Nanobody variants against an Aha1-like domain protein

The binder covered a surface where aromatic side chains from the target's strands met a helix, bordered by loops carrying polar groups and another phenylalanine. The target was Activator of Hsp90 ATPase homologue 1/2-like C-terminal domain-containing protein.

Target sequence: MATEITIGATVNAPVEVVWEYWTGPEHITQWNSASPDWHTTKAENDLRAGGKFLSRMEAKDGSFGFDFGGVYDEVIPNKLISYTLGDGRKAKITFTDEDEETQITTVFDAENQNSIEMQKSGWQAILDNFKKYTEAN

Starting nanobody: QVQLQESGGGLVQAGGSLRLSCAASGSTSIINGLGWYRQAPGKEREFVAAIDSDGSTVYRDSVKGRFTISRDNAKNTVYLQMNSLKPEDTAVYYCAAFVVASPFLVRYWGQGTQVTVSS

Here is the predicted structure of the unmutated complex.
């Protein structure tokens, strides 16, 4: 059984705004990185069950790049996204409408190569960057 | 879960050559790329060269034409052939393994090997 990791954030924005910024490719390229050393240069998002998503991620120093992508398992607008990554790990993101705020909770499968702490920290950093981006726009 | 061991550093006169090696062990099947960084005293660590699993290479501009990165896939070993060395190349050289842990990258680092270029 895969170990699951839970992260979360409260975003000071209505759920419809959070959903737009989470799912729109033009927004994804702005927030989807775990550190300032990296940037996402392209995002594609076929937002439906069975649809694919893809982000091209590149180091700013030019050393390396990779594609982040997967297949959506379930999409319920303004409430839930779940997907399966290329390595078989699953993730589920829940958006809870708290009036003028949105609680985001992500539960994802841990991989075996890296410590739980490192994985949690990396996924949380991206979520925090999303919060920062969304609240600034 | 990936271990990196550098070797081949040392003292060399300007204009000379050195060949660095880095052997990867552990979960090597997950490595998506290998590379070299360096850090001179009082400076930040900087990228030198990288090679991906397809053999594509990228170099820092200041070392192009002087340094060559290569790999032996069977041995999970990456090499850095450094020619026409300059005192400015003096640094601790670190091997790096790039592992994609979607949605982000994990870098594994070696312990470093000192390269000193005397004038």

All structures were computed, and each outcome came from comparing predicted interfaces, with nothing measured. Numbering ran sequentially along each chain, without an antibody scheme. At the start, the binder's CDR3 lay across target Trp38, Phe66, Phe68 and Trp123, while its framework residues Tyr37 and Phe47 met target Asp61 and Ser63. A script made each variant by editing the template, the best binder so far.

The first variant changed Ala101 to Asn, Pro103 to Tyr and Tyr108 to Asn. Ala101 had grazed target Glu111 and Asn114, Pro103 had rested against target Phe68, Trp123 and Ile126, and Tyr108 had no steady partner. The combination was predicted to impair binding. Asn101 met target Asn114, and Tyr103 added target Met57 and a hydrogen bond to target Asn32, but binder Leu105 lost target Phe66. The larger ring may have shifted the loop, though its effect was not isolated.

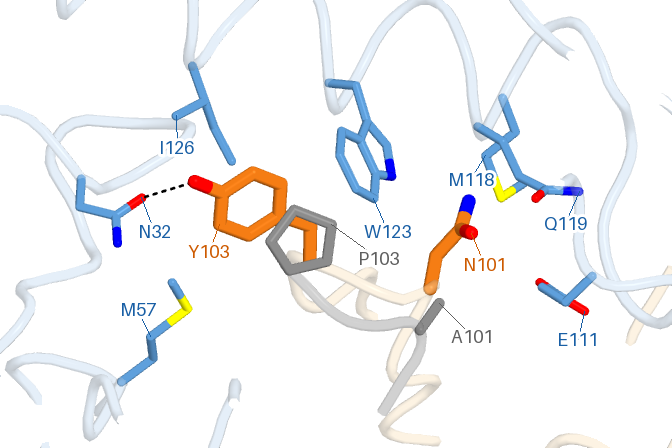
Pro103 to Tyr and Ala101 to Asn, with old side chains gray, new ones orange, and target residues including Asn32, Met57 and Trp123 blue. In every panel, a dashed line is a polar contact in that particular model; the text follows the consensus of the predictions, so the two can differ.

Ser102 to Gly removed the side chain of a CDR3 residue whose backbone had hydrogen-bonded to target Arg89. The edit was predicted to improve binding and entered the template. Gly102 only brushed target Phe66, Phe68 and Arg89, so the contacts did not explain the gain. Glycine's backbone freedom possibly eased the turn before binder Pro103.

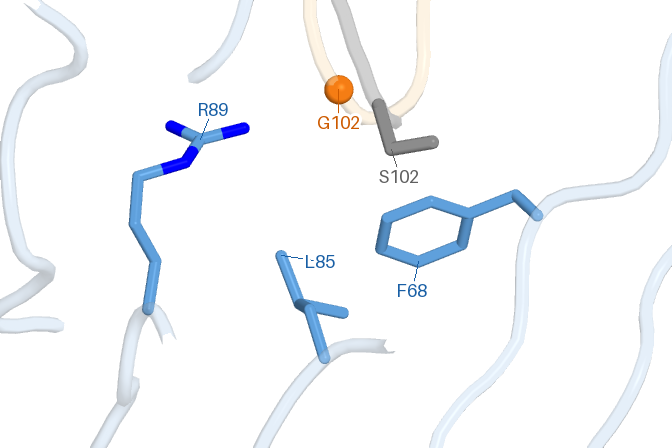
Ser102 to Gly beside target Phe68, Leu85 and Arg89.

Binder Asn32 to Tyr, in CDR1, came with Leu105 to Lys. Both old residues had touched target Phe64, and the leucine also reached target Trp38 and Phe66. This pair was predicted to impair binding severely. No reliable placement of the binder emerged, leaving no new contacts to interpret. A charge among aromatic rings or crowding by tyrosine could have been responsible.

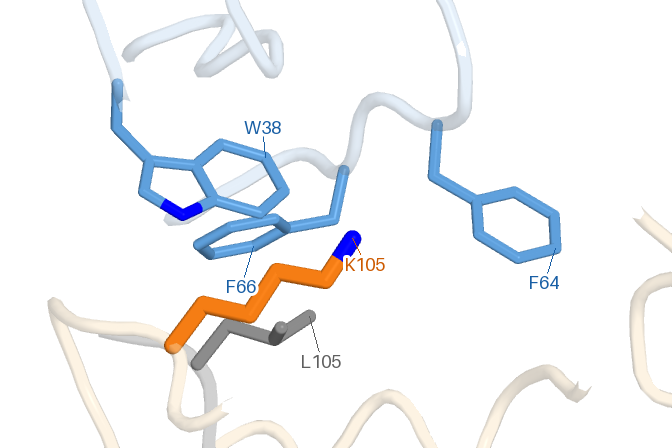
Leu105 to Lys with target Trp38, Phe64 and Phe66.

Pro103 to Ala, made alone, removed the ring that had sat against target Phe68, Trp123 and Ile126. The prediction was impaired binding. Alanine retained the two aromatic partners but lost Ile126. Proline probably contributed both nonpolar surface and a constraint on the loop's shape.

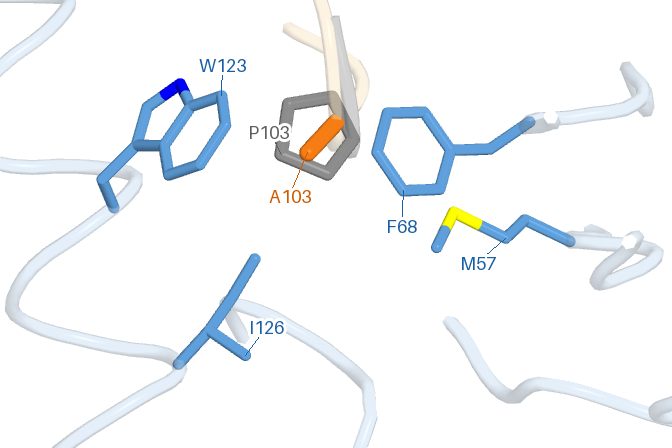
Pro103 to Ala near target Met57, Phe68, Trp123 and Ile126.

The next variant paired Ser53 to Asn, in CDR2, with Ala101 to Ile. The serine had no stable contact, and the alanine had skimmed target Glu111, Asn114 and Trp123. Together the edits were predicted to improve binding, and both were kept. Ile101 settled against target Asn114, Met118 and Gln119, although binder Phe104 lost its contact with Met118. Since Asn53 still had no partner, the likelier cause was isoleucine filling space beside the helix.

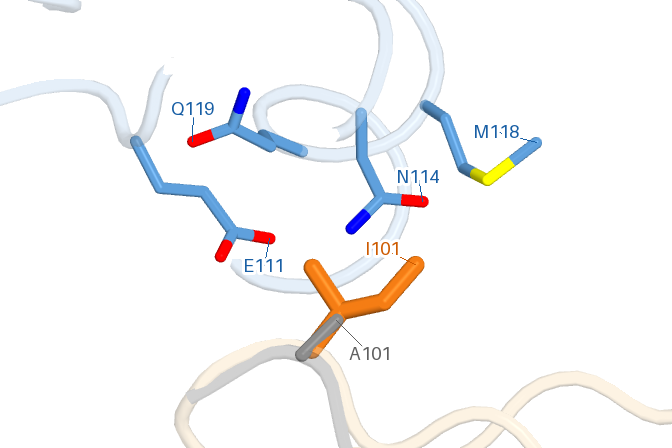
Ala101 to Ile beside target Glu111, Asn114, Met118 and Gln119.

Three CDR3 edits followed: Phe98 to Tyr, Leu105 to Ala and Arg107 to Leu. Phe98 had lain on target Ser63 and Phe64, Leu105 on target Trp38, Phe64 and Phe66, and Arg107 had formed salt bridges with target Asp37 and Asp61. The set was predicted to improve binding and became the template. Tyr98 kept its packing and added a hydrogen bond to Ser63, Ala105 retained Trp38 and Phe66, and Leu107 merely grazed Trp38. Binder Tyr37 and Val100 gained packing on target Asp61 and Phe64 respectively, while binder Val106 left target Met118. A closer fit against the target loop may have outweighed the lost salt bridges, but no single edit could be credited.

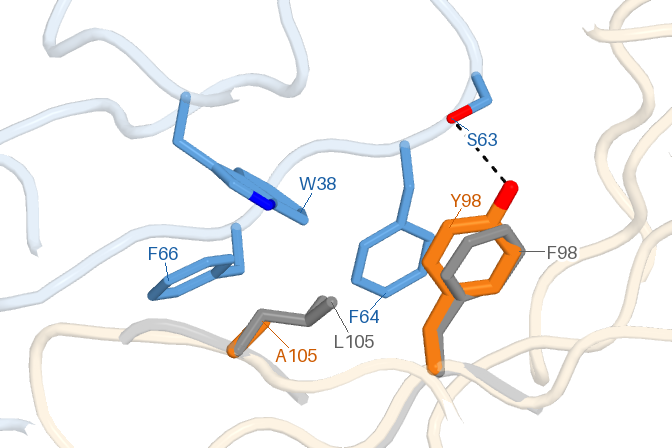
Phe98 to Tyr and Leu105 to Ala with target Trp38, Ser63, Phe64 and Phe66.

Tyr98 to Phe removed the hydroxyl bonded to target Ser63, while Pro103 to Gly removed the ring touching target Phe68, Trp123 and Ile126. These edits were predicted to impair binding. Phe98 kept its packing, but Gly103 made only faint contacts. A new backbone hydrogen bond from binder Gly102 to target Trp123 apparently did not make up for the losses.

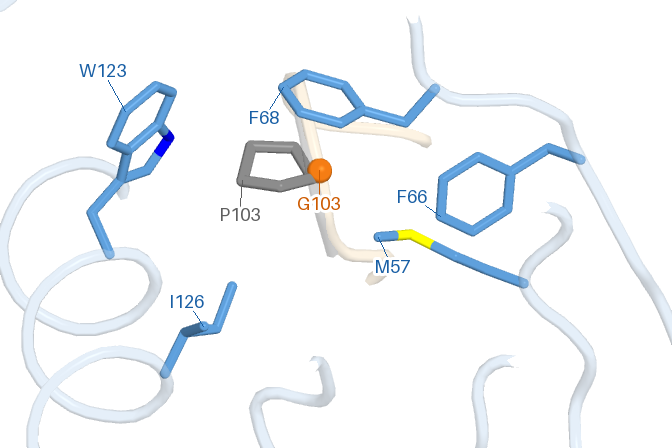
Pro103 to Gly near target Phe66, Phe68, Trp123 and Ile126.

Another variant combined Ile30 to Pro in CDR1, Phe104 to Met and Ala105 to Asp. Ile30 had contacted target Gln113, Phe104 had spanned target Ala34, Gln119 and Gly122, and Ala105 had met target Trp38 and Phe66. A large impairment of binding was predicted. Pro30 hardly reached Gln113, Met104 kept only Gly122, and Asp105 kept only Trp38. Thinner packing and a carboxylate in nonpolar surroundings were both plausible costs.

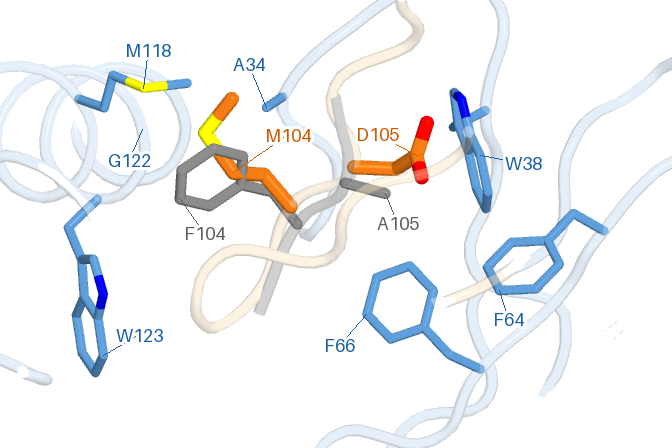
Phe104 to Met and Ala105 to Asp with target Ala34, Trp38, Phe66 and Gly122.

Ala50 to Gly, in CDR2, accompanied Tyr98 to Asp and Phe104 to Ser. Ala50 had brushed target Ser63, Tyr98 had engaged target Ser63 and Phe64, and Phe104 had covered target Ala34, Gln119 and Gly122. The changes were predicted to impair binding greatly. Gly50 had no steady partner, Asp98 held only Phe64, and Ser104 made glancing contacts. Binder Tyr37 and Phe47 also lost packing on target Asp61. Small polar groups probably could not replace two broad aromatic surfaces.

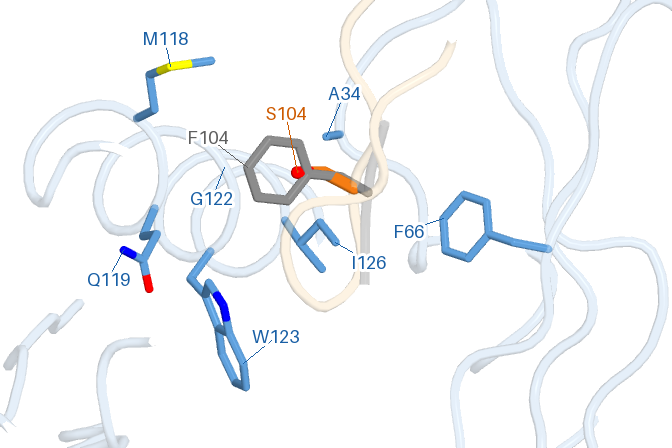
Phe104 to Ser near target Ala34, Gln119 and Gly122.

Pro103 to Tyr and Phe104 to Ile altered neighbours along the target helix. The proline had touched target Phe68, Trp123 and Ile126, and the phenylalanine target Ala34, Gln119 and Gly122. Binding was predicted to be strongly impaired. Tyr103 additionally reached target Asn32 and Met57, while Ile104 traded Gln119 for Ile126. A branched side chain may have fitted over Gly122 less well than a flat ring, though the tyrosine could also have contributed.

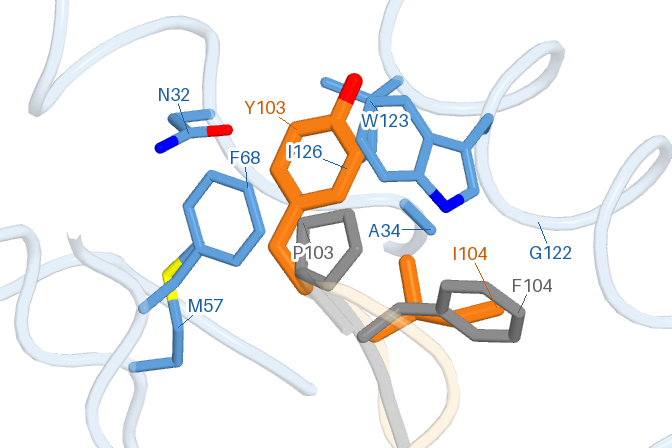
Pro103 to Tyr and Phe104 to Ile with target Asn32, Ala34, Gly122 and Ile126.

Tyr98 to Phe was then paired with Gly102 to Asp. The tyrosine had hydrogen-bonded to target Ser63, and the glycine had lightly touched target Phe66, Phe68 and Arg89. The pair was predicted to impair binding. Phe98 kept only target Phe64. Asp102 leaned on Phe68 and bonded through its backbone to Arg89, but binder Ile101 and Phe104 both lost target Gln119. As with serine earlier, a side chain at 102 may have disturbed the turn, although the missing hydroxyl offered another explanation.

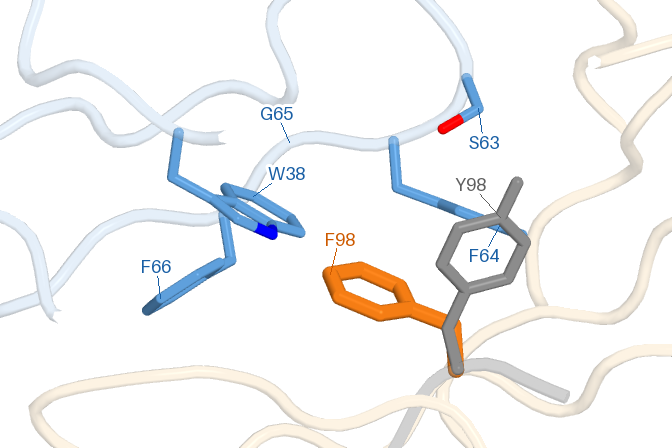
Tyr98 to Phe beside target Trp38, Ser63 and Phe64.

Binder Asn32 to Leu changed a contact with target Phe64, and Phe104 to Asn replaced the ring over target Ala34, Gln119 and Gly122. In the prediction, this sharply impaired binding. Leu32 still met Phe64, whereas Asn104 retained only Gly122. Loss of the ring therefore seemed the likelier cause.

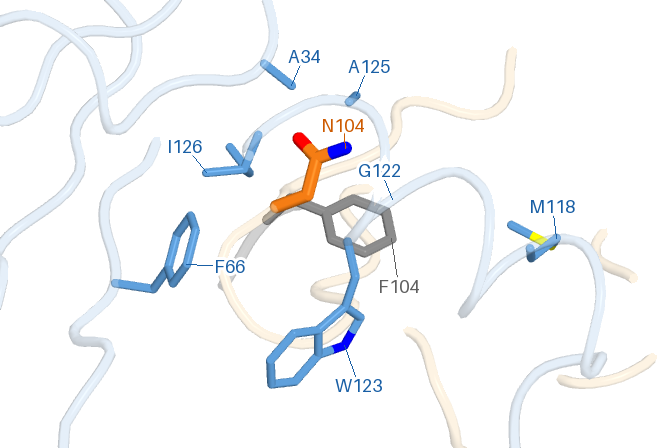
Phe104 to Asn near target Ala34, Gly122 and Trp123.

Gly33 to Leu, in CDR1, came with Ile101 to His. Gly33 had scarcely reached target Phe64, while Ile101 had rested on target Asn114, Met118 and Gln119. The edits were predicted to impair binding by a wide margin. Leu33 pressed against Phe64, and His101 hydrogen-bonded to target Glu111, Trp123 and, through its backbone, Arg89. However, binder Tyr37 and Tyr98 lost packing on target Asp61 and Ser63 respectively. Leucine may have crowded that loop, or the new bonds may not have repaid the cost of burying polar groups.

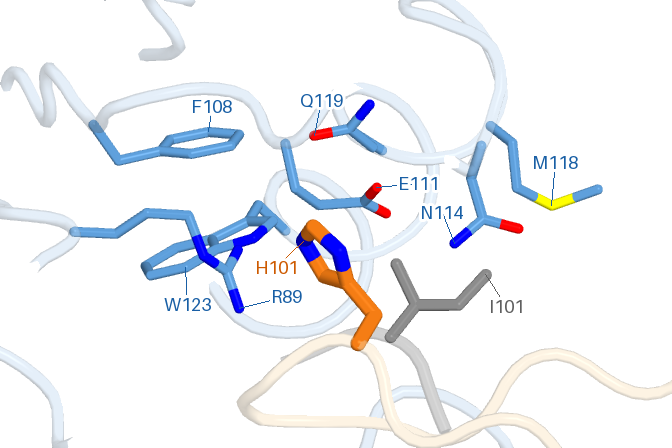
Ile101 to His with target Arg89, Glu111, Gln119 and Trp123.

Tyr98 to Phe, Ile101 to Ala and Pro103 to Gly were made together. The old residues had respectively engaged target Ser63 and Phe64; Asn114, Met118 and Gln119; and Phe68, Trp123 and Ile126. Impaired binding was predicted. Phe98 lacked the hydrogen bond, Ala101 and Gly103 only skimmed the surface, and binder Ala105 lost target Phe66. The trimmed loop probably filled the site less completely, despite a backbone bond from binder Gly102 to target Trp123.

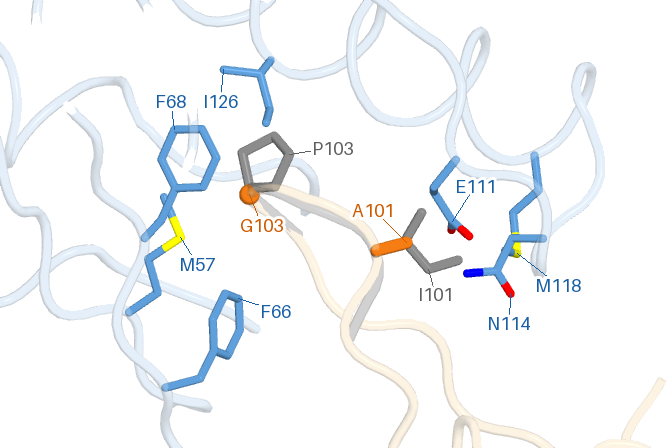
Pro103 to Gly and Ile101 to Ala near target Phe68, Asn114, Met118 and Ile126.

The next edits were Ile30 to Leu, Val99 to Tyr and Val100 to Ala. Ile30 had lain against target Gln113, Val99 had grazed target Asn114, and Val100 had bridged target Phe64 and Phe66. They were predicted to impair binding heavily. Leu30 and binder Ser29 gained hydrogen bonds to Gln113, but Tyr99 made little contact and Ala100 lost Phe64. Framework packing on target Asp61 also disappeared. The added bonds may have been a poor exchange for that packing, though the edits were not separated.

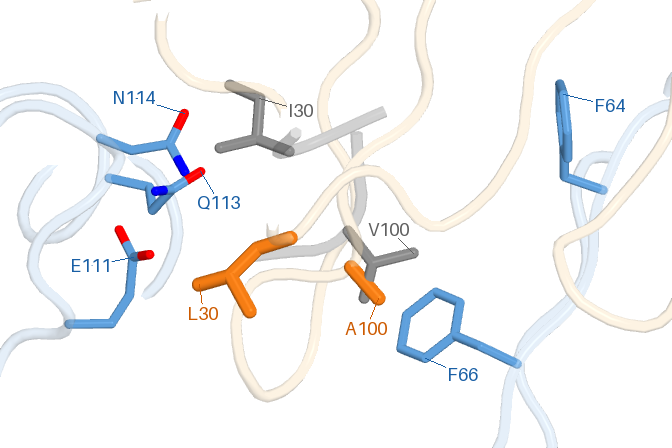
Ile30 to Leu and Val100 to Ala with target Phe64, Phe66 and Gln113.

Pro103 to Phe, on its own, changed the residue seated against target Phe68, Trp123 and Ile126. It was predicted to impair binding severely. Phenylalanine kept those partners and added target Met57, but binder Ile101 lost target Gln119 and binder Tyr37 lost packing on target Asp61. With smaller residues also faring poorly, proline's particular shape seemed to matter. The contacts did not explain why the first variant, with tyrosine here, suffered less.

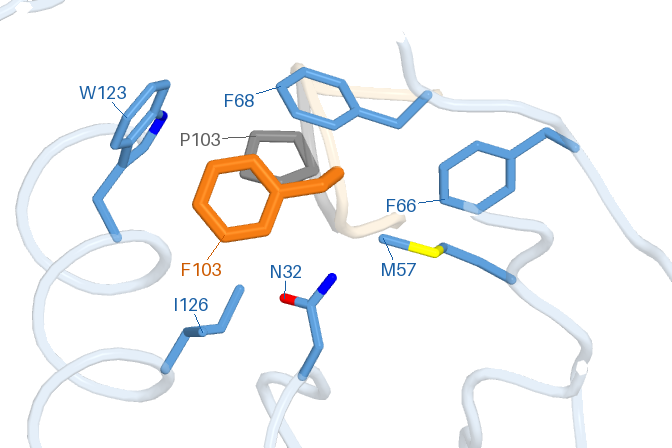
Pro103 to Phe beside target Met57, Phe68, Trp123 and Ile126.

Binder Asn32 to Met replaced an amide that had touched target Phe64. The edit was predicted to leave binding essentially unchanged, and the template was retained. Methionine made the same contact, suggesting that the amide was not essential there.

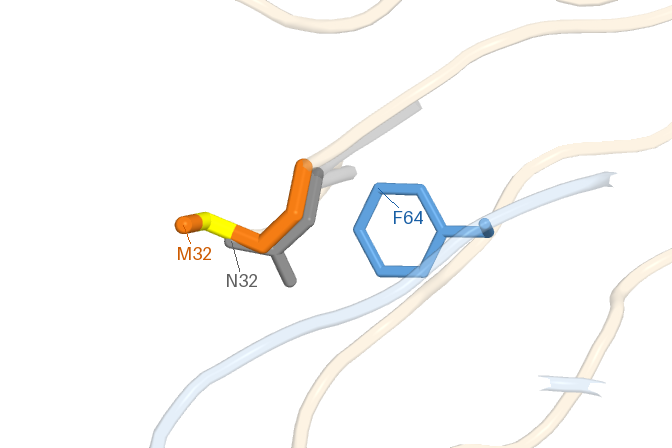
Binder Asn32 to Met beside target Phe64.

The best design overall carried Ser53 to Asn, Phe98 to Tyr, Ala101 to Ile, Ser102 to Gly, Leu105 to Ala and Arg107 to Leu. Together these were predicted to improve binding greatly over the start, with a confidently modelled interface.

Final nanobody: QVQLQESGGGLVQAGGSLRLSCAASGSTSIINGLGWYRQAPGKEREFVAAIDNDGSTVYRDSVKGRFTISRDNAKNTVYLQMNSLKPEDTAVYYCAAYVVIGPFAVLYWGQGTQVTVSS

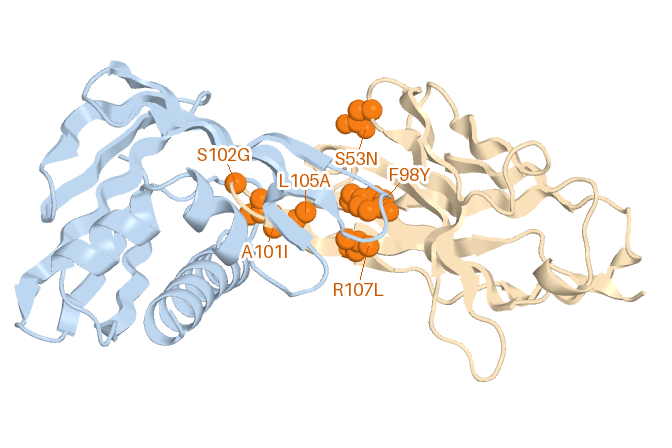
The whole final complex, with the target pale blue, the binder pale orange and side chains that differ from the start as orange spheres.

The predictions favored a closely fitted, mostly nonpolar CDR3 against this target. Single edits supported flexible Gly102 followed by compact Pro103, seated on target Phe68, Trp123 and Ile126. Combined edits pointed to a flat Phe104 over target Gly122, an aliphatic Ile101 beside the helix, and Val100 and a small Ala105 against the target's aromatic rings. The target's Asp61 and Ser63 loop suited tyrosines able both to pack and to hydrogen-bond, binder Tyr37 and Tyr98, backed by Phe47. In CDR1, Ile30 met target Gln113, and position 32 accepted asparagine or methionine.

The predictions disfavored every variant that replaced binder Pro103 or Phe104, or put a charge at 98, 102 or 105, though most of those carried other edits too. They also disfavored extra hydrogen bonds or bulk when these came at the cost of the existing fit.